Nanobody design against protease synthase and sporulation negative regulatory protein pai 1

The surface covered by the binder is a mostly helical face of protease synthase and sporulation negative regulatory protein pai 1, from Bacilli. Acidic side chains lie among exposed hydrophobic ones, with a few basic residues nearby. The binder is a nanobody (VHH) of 118 residues. All structures and binding effects here, however reasonable they look, are computed rather than measured.

Target sequence: MALSVKRCNLNDLDQLTEIAIETFVDTFLPNNRQKDIDQYVMNAFNSSKITDEMHNPESSFYFVFYDHELAGYLKINLGTAQTEEMGPDYLEVQRIYVRKKFQGMGIGNVLMERAVKLAQHNKKKKIWLGVWEKNVAAQIFMLNGTLKKPVHTPF

Starting design: QGQLVESGGGLVQPGGSLRLSCADAGDNFDYYAYAWYRQAPGKERELVARIIVNVFTKYADFVKGRFTISRDNAKSTLYLQMNSLKPEDTAMYYCARQQLGDPDKAYWGQGTRVTVSA

Predicted structure:
């Protein structure tokens, strides 16, 4: 068995779009109105929007695979690509999702370790999470044993 | 024993249209992803189309804009509108109720036969 992490490119657009929608809906539909979910999906996960994000050099997407099966993904923002004005010392984890089939296997920690390595490589001092507040299970990840909870209105 | 009931199959000439329906009498229709699969004689079952909520759809390459998947949550019913049918579309068509986050865990209907011949 093997875990691997791959940076996404434009050839991954369709696969990225599908896993992003699937994992978002699975996570948030039970606690939110369907029309709000529908509108978010239409605005955030359309191919044009994701393509623009892939072309932004301060924004990047990563897949994680478990035994060659796509298990989750990660979106990272630096500098002005951050969804809030946190400044140059921060890396934002905007999206971190693990498919339900693969939850509880430590895969979220693997993705956070990649985010930590990216922060270190880019000489960032802090990581902050831009997750949707109602998903309590996805809110908290460690950076070197230090948690940074998102502010209630990070967006 | 299935709670999924497919209908709308039949014999049609090339270039014709059919509309398949799949009624799901179970609870929580809104929480599932749904798909149509097909299986031609001697071939493996293959995805035709998948739908998540009312806005995300995925189609197999062979569909090429000819088919449209949709769902009506008020009636708990899945549809497949098939236009410009070809003889190679001849197959047993199955609806599948798929668990979000684990689509390999699917509940299958009994299928409805589509035959496209001159």
């Amino acid at each position: 068995m093997a875990l691997s992490v791959k940076r996404c490119n434009l050839n991954d657009l369709d696969q990225l779009t599908e896993i992003a929608i699937e994992t978002f809906v699975d996570t948030f539909l039970p606690n939110n109105r369907q029309k709000d979910i529908d509108q978010y999906v239409m605005n955030a996960f359309n191919s044009s929007k994701i393509t623009d994000e892939m072309h932004n050099p301060e924004s990047s997407f990563y897949f994680v695979f478990y035994d060659h099966e796509l298990a989750g993904y990660l979106k990272i923002n630096l500098g002005t690509a951050q969804t809030e004005e946190m400044g140059p010392d921060y890396l934002e984890v905007q999206r971190i999702y693990v498919r339900k089939k693969f939850q509880g296997m430590g895969i979220g920690n693997v993705l956070m370790e990649r985010a930590v390595k990216l922060a270190q490589h880019n000489k960032k001092k802090k990581i902050w999470l831009g997750v949707w507040e109602k998903n309590v299970a996805a809110q908290i990840f460690m950076l070197n044993g230090t948690l940074k909870k998102p502010v209630h209105t990070p967006f | 024993q299935g709670q999924l009931v497919e209908s709308g199959g039949g014999l049609v000439q090339p270039g014709g249209s059919l509309r398949l329906s799949c009624a799901d009498a179970g609870d929580n229709f809104d929480y599932y992803a749904y798909a149509w699969y097909r299986q031609a004689p001697g071939k493996e079952r293959e995805l035709v189309a998948r739908i998540i909520v009312n806005v995300f759809t995925k189609y197999a390459d062979f569909v090429k804009g000819r088919f449209t998947i949709s769902r009506d949550n008020a009636k708990s019913t899945l549809y497949l509108q098939m236009n410009s049918l070809k003889p190679e579309d001849t197959a047993m068509y199955y609806c599948a109720r798929q668990q979000l986050g684990d689509p390999d865990k699917a509940y299958w209907g009994q299928g409805t036969r589509v035959t496209v011949s001159a």

Numbering runs sequentially along each chain, with no antibody scheme. Each step changes the reference, meaning the best design so far, and is compared with it.

In step 1, predicted binding to the target, given R50K/P103R, drops sharply. In the reference, binder R50 in CDR2 forms salt bridges with target E18 and E22, while binder P103 in CDR3 only grazes target E22 and R99. The variant cannot be placed reliably on the target. Lysine keeps the charge with less reach, and losing proline may loosen the loop, but the effects cannot be separated. The starting design remains the reference.

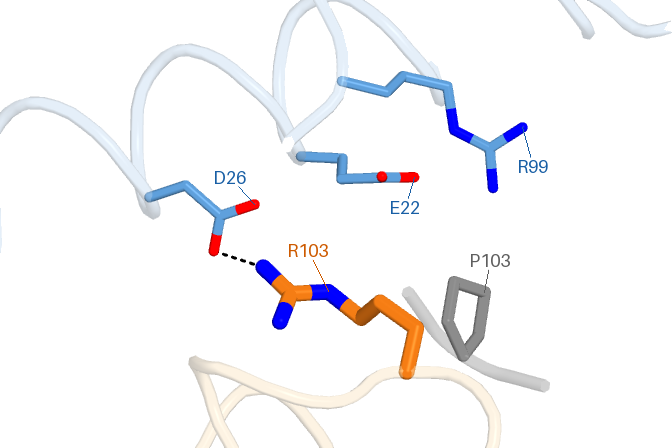
P103R near target E22, D26 and R99, with the old side chain in gray, the new one in orange and target residues in blue. Only one of the repeated predictions is pictured each time, with dashes for its possible hydrogen bonds; a bond that most other predictions lack is treated as absent in the text.

For the N54S variant in step 2, the interface is predicted to bind far worse. Binder N54 in CDR2 has only slight contact with target Q34 and D38, yet the serine variant has no dependable bound structure. The contacts do not explain so large a loss. The change is dropped.

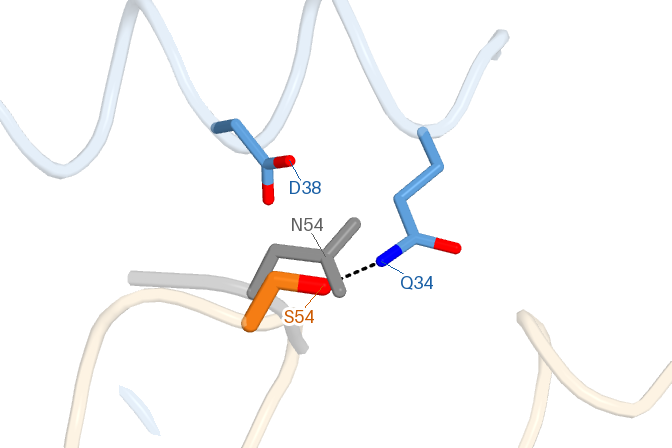
N54S beside target Q34 and D38.

Step 3 is G101Y, and predicted affinity is greatly diminished versus the reference. Binder G101 in CDR3 uses its backbone to hydrogen bond with target E22 and with the backbone of target K101. With tyrosine, the binder's placement becomes uncertain. A bulky, rigid ring may be hard to fit where this loop meets the target. The reference keeps glycine.

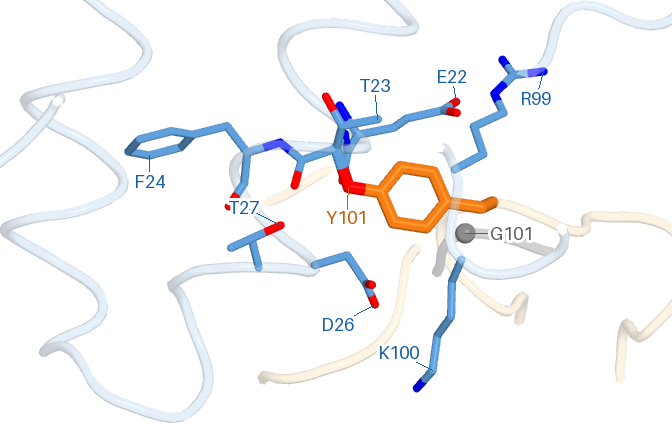
G101Y with target E22, T23, F24, D26, T27, R99 and K100.

Step 4 makes the change Y31L, and the predicted outcome for binding is a decline. Binder Y31 in CDR1 rests against target L29 and P30, whereas the leucine variant yields no trustworthy pose. Leucine is hydrophobic but shorter and without a ring or hydroxyl, so hydrophobicity alone seems insufficient here. Tyrosine stays.

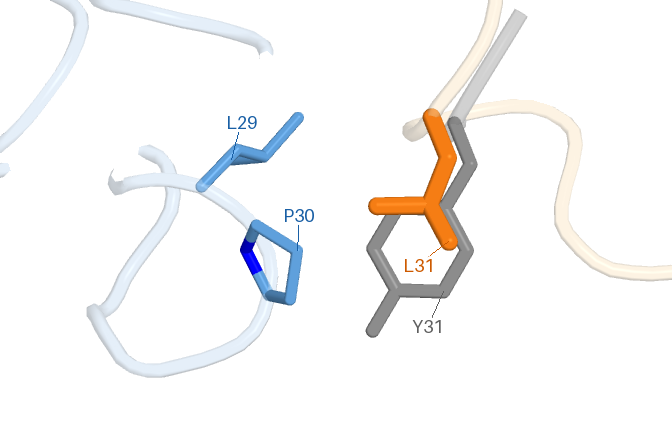
Y31L beside target L29 and P30.

Upon Y31E/R50N in step 5, the complex is expected to form much less readily. A carboxylate replaces the binder ring that lies against target L29 and P30, and a neutral amide replaces the arginine paired with target E18 and E22. No reliable complex emerges. Both changes make the binder more negative against an acidic face, a plausible cost, though neither is isolated. Both are discarded.

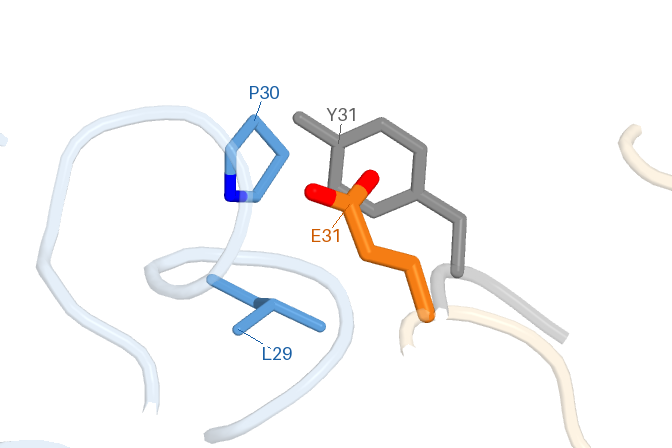
Y31E near target L29 and P30, with the variant laid onto the earlier design's pose.

In step 6, the model says D30Y/R50K strengthens the interface with the target. Binder D30 in CDR1 makes only glancing contact with target L29 and Q34. The new Y30 lies against target L29, Q34 and D38, and hydrogen bonds to D38 and the backbone of Q34. Binder K50 keeps the salt bridge to target E18 but not the one to E22. Elsewhere, binder N54 gains packing and a backbone hydrogen bond with target D38, binder I52 comes away from target E22 and V25, and the binder's framework residue N73 loses its hydrogen bond to target Q34.

Tyrosine plausibly suits this spot because it covers nonpolar surface and offers a donor to a carboxylate that aspartate would repel. The gain nevertheless belongs to the pair, and both changes enter the reference.

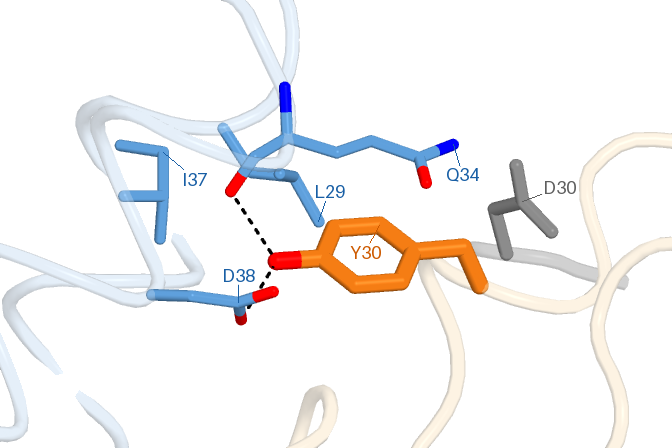
D30Y with target L29, Q34, I37 and D38.

In step 7, computed binding, given F56Y, rises. Binder F56 in CDR2 sits against target E18 and I21, and tyrosine keeps that packing while extending it to target T17. The hydroxyl may suit the polar rim of this patch. Binder Y31 also gains a hydrogen bond to target D26, and binder V53 and V55 gain packing with target V41 and M42, respectively. In CDR3, L100 loses its packing with target D26, and D102 its packing with target K101. F56Y is carried forward.

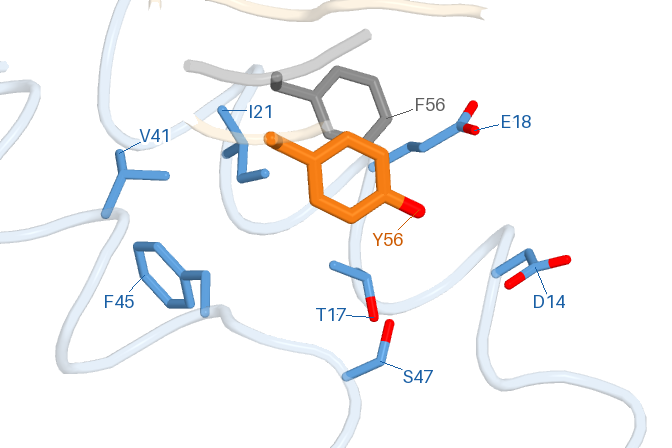
F56Y among target residues including D14, T17, E18 and I21.

For the N54S/L100V variant in step 8, the modelled interface binds better. Binder S54 keeps the backbone and side-chain hydrogen bonds that asparagine now makes with target D38, but gives up the packing. Binder L100 in CDR3 leans on target E22 and V25, whereas the shorter valine only brushes E22. These reduced contacts do not explain the gain. N54S alone is strongly unfavorable in step 2, so either its effect depends on the surrounding design or L100V outweighs it. Both changes join the reference.

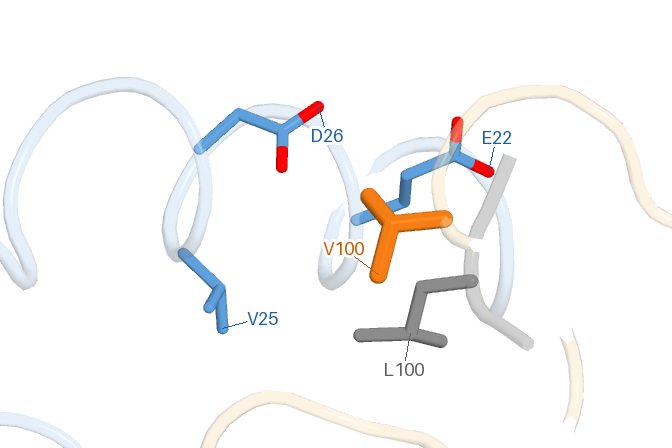
L100V near target E22, V25 and D26.

Step 9 is Y31N, with predicted affinity diminished versus the reference. Binder Y31 at this stage lies against target V25 and L29 and hydrogen bonds to target D26. Asparagine retains only faint contact with L29. Although it can donate hydrogen bonds, it is probably too short to reach the same partner. The reference is unchanged.

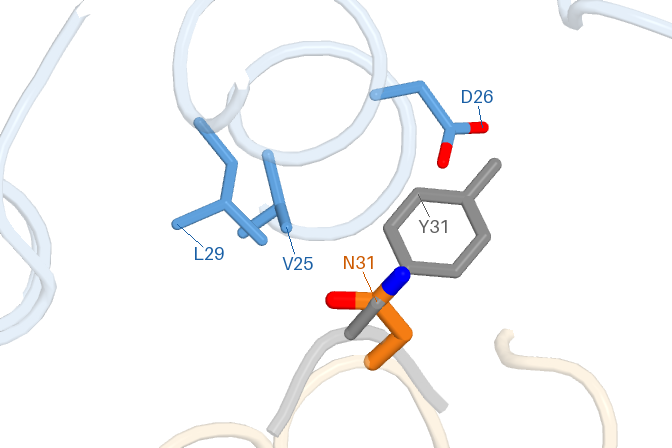
Y31N with target V25, D26 and L29.

Step 10 makes the change Y31D, and the computed outcome for binding is a decline. The binder's aspartate still rests on target L29, but lacks tyrosine's packing with target V25 and its hydrogen bond to target D26. A negative charge near D26 may add a penalty, though the losses with neutral leucine and asparagine suggest that removing tyrosine is costly in itself. The change is not kept.

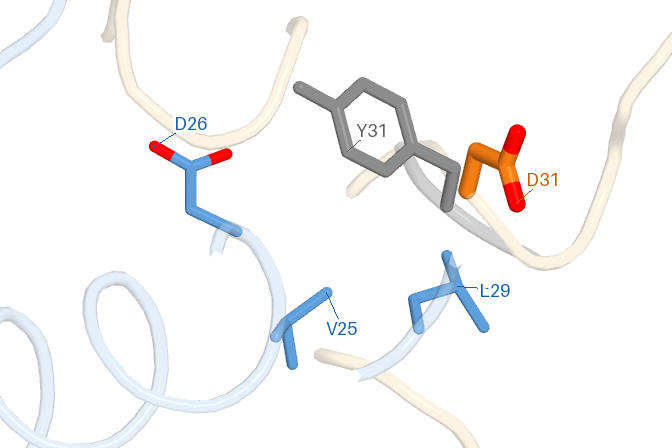
Y31D with target V25, D26 and L29.

Upon G101E in step 11, the complex is predicted to form about as readily. In the current reference, binder G101 only skims target E22, R99, K100 and K101. Glutamate makes marginal contact with target K101 and forms no salt bridge, while binder Y31 picks up a hydrogen bond to target K100. The new side chain appears to be tolerated without adding much. The reference stands.

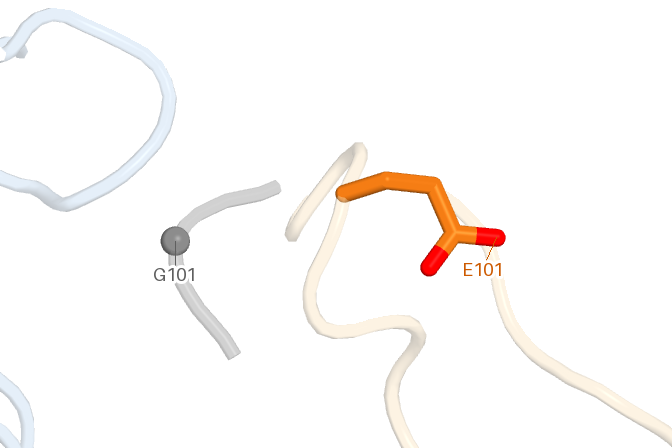
G101E, with the old binder laid onto the new pose and no target residue close enough to draw.

In step 12, the model says G101L strengthens the interface. Where the binder's glycine has only light contacts, leucine settles against target E18, I19, E22 and R99, and its backbone hydrogen bonds to E22. Neighboring binder D102 gains a salt bridge with target R99, although binder Y31 loses its packing with target L29. Leucine seems to fit the nonpolar surface formed by I19 and the carbon stems of the charged target residues. Glutamate may be too polar for that surface and tyrosine too bulky, though tyrosine is tested in an earlier design. G101L enters the reference.

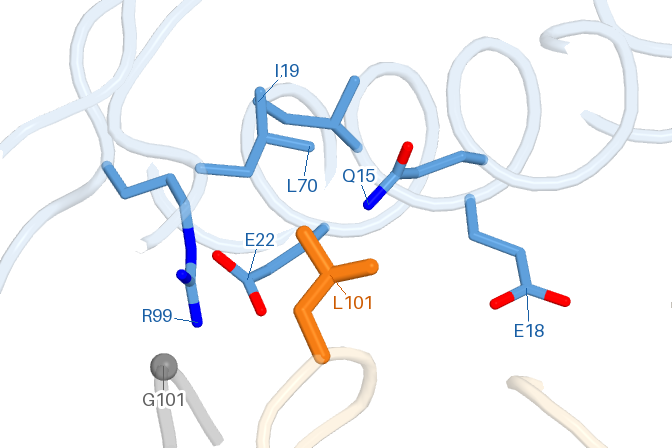
G101L with target Q15, E18, I19, E22, L70 and R99, the old binder laid onto the new pose.

In step 13, predicted binding, given Y30L, drops steeply. Binder Y30 covers target L29, Q34, I37 and D38, with hydrogen bonds to D38 and the Q34 backbone. Leucine makes neither bond and hardly reaches target V25, L29 and Q34. Binder Y31 regains packing with target L29 but loses its hydrogen bond to target D26. Farther off, target E18 loses its packing with binder I52 and a hydrogen bond with binder Y56. This spread suggests that Y30 helps seat CDR2 as well as its own loop. Tyrosine is retained.

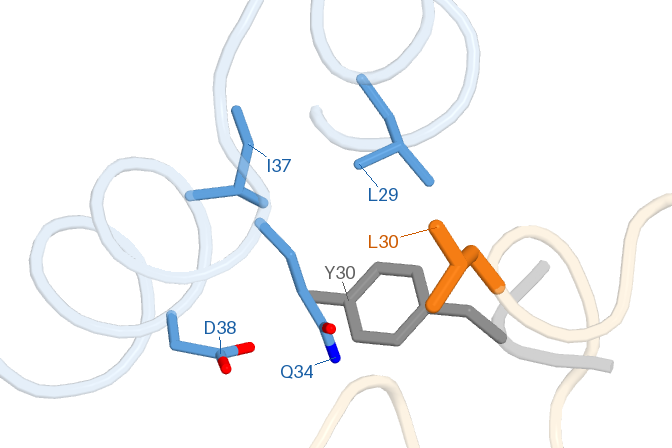
Y30L with target L29, Q34, I37 and D38.

For the Y30K/Y31M variant in step 14, the interface is expected to bind far worse. The binder gives up the tyrosine that engages target L29, Q34, I37 and D38, along with the one that hydrogen bonds to target D26, and no credible bound arrangement results. Flexible chains are probably poor substitutes for these rings, even when one brings a positive charge toward an acidic surface. The share of each change is unknown, and neither is kept.

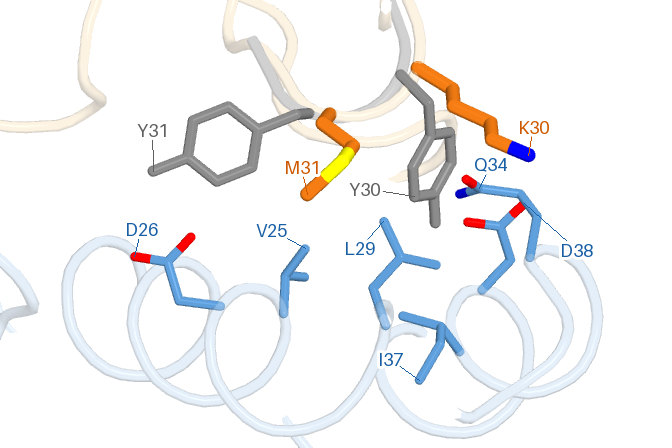
Y30K/Y31M with target V25, D26, L29, Q34, I37 and D38.

Step 15 is Y30N/Y56N, and computed affinity is much diminished versus the reference. Besides Y30, with its contacts around target Q34 and D38, the binder loses Y56, which lies along target T17, E18 and I21 and hydrogen bonds to E18. The variant's position is too uncertain to assign new contacts. Asparagine offers polarity without a ring's reach or breadth, which could matter at either site. Both tyrosines stay.

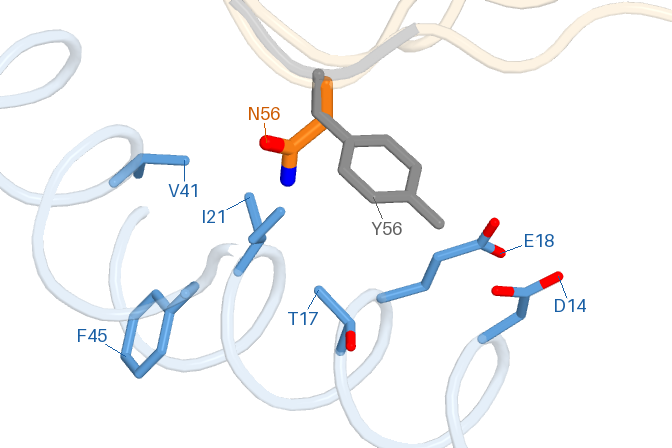
Y56N near target D14, T17, E18, I21, V41 and F45, with the variant laid onto the earlier design's pose.

Step 16 makes the change V100L, and the predicted outcome for binding is a decline. Binder V100 now sits against target E18 and E22, as does the leucine replacing it, but binder Y56 loses its hydrogen bond to E18. The larger side chain may disturb the arrangement around that shared glutamate. This reversal supports a contribution from L100V in step 8, although the neighboring residue has since changed. Valine is kept.

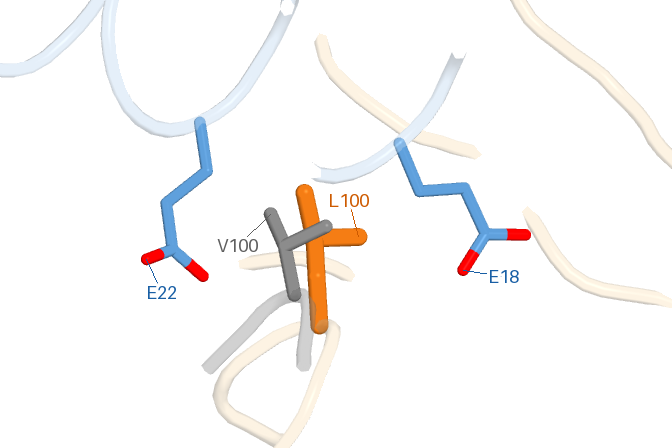
V100L beside target E18 and E22.

The best design overall is the one from step 12, carrying D30Y/R50K/N54S/F56Y/L100V/G101L. It is predicted to bind far better than the starting design, and its interface is modelled with confidence.

Final design: QGQLVESGGGLVQPGGSLRLSCADAGDNFYYYAYAWYRQAPGKERELVAKIIVSVYTKYADFVKGRFTISRDNAKSTLYLQMNSLKPEDTAMYYCARQQVLDPDKAYWGQGTRVTVSA

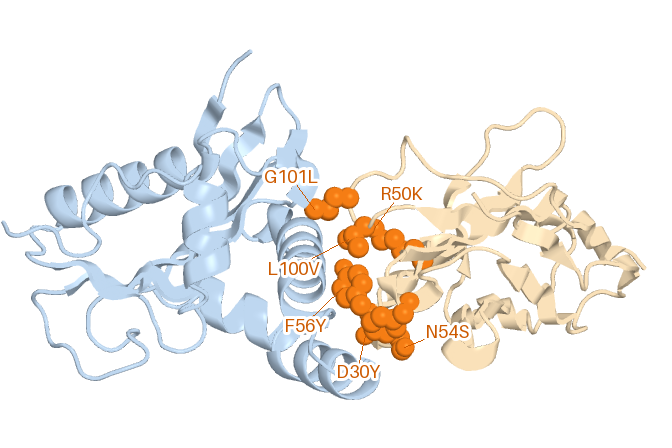
The whole final complex, with the target in pale blue, the binder in pale orange and side chains that differ from the start as orange spheres.

Against this target, the predictions favor tyrosines that hydrogen bond to its acidic side chains. Binder Y30 covers target L29, Q34 and I37 while bonding to D38, binder Y31 reaches target D26, and binder Y56 covers target T17 and I21 while bonding to E18. In CDR3 they favor aliphatic side chains of particular sizes: a compact valine at 100, and a leucine at 101 against target I19 and its charged neighbors.

The favored design also has hydrophobic binder residues I52, V53 and V55 over target I21, V41 and M42, and a small polar S54 bonded to target D38. Binder K50 and K58 pair with target E18 and D14, respectively, and binder D102 with target R99 and K101. Support for these rests mainly on the modelled structure, since no step isolates a benefit from any of them. The predictions argue against trading the tyrosines for aliphatic, short polar or charged residues, against leucine at binder position 100 and, at least in the starting design, against tyrosine at binder position 101 or N54S on its own.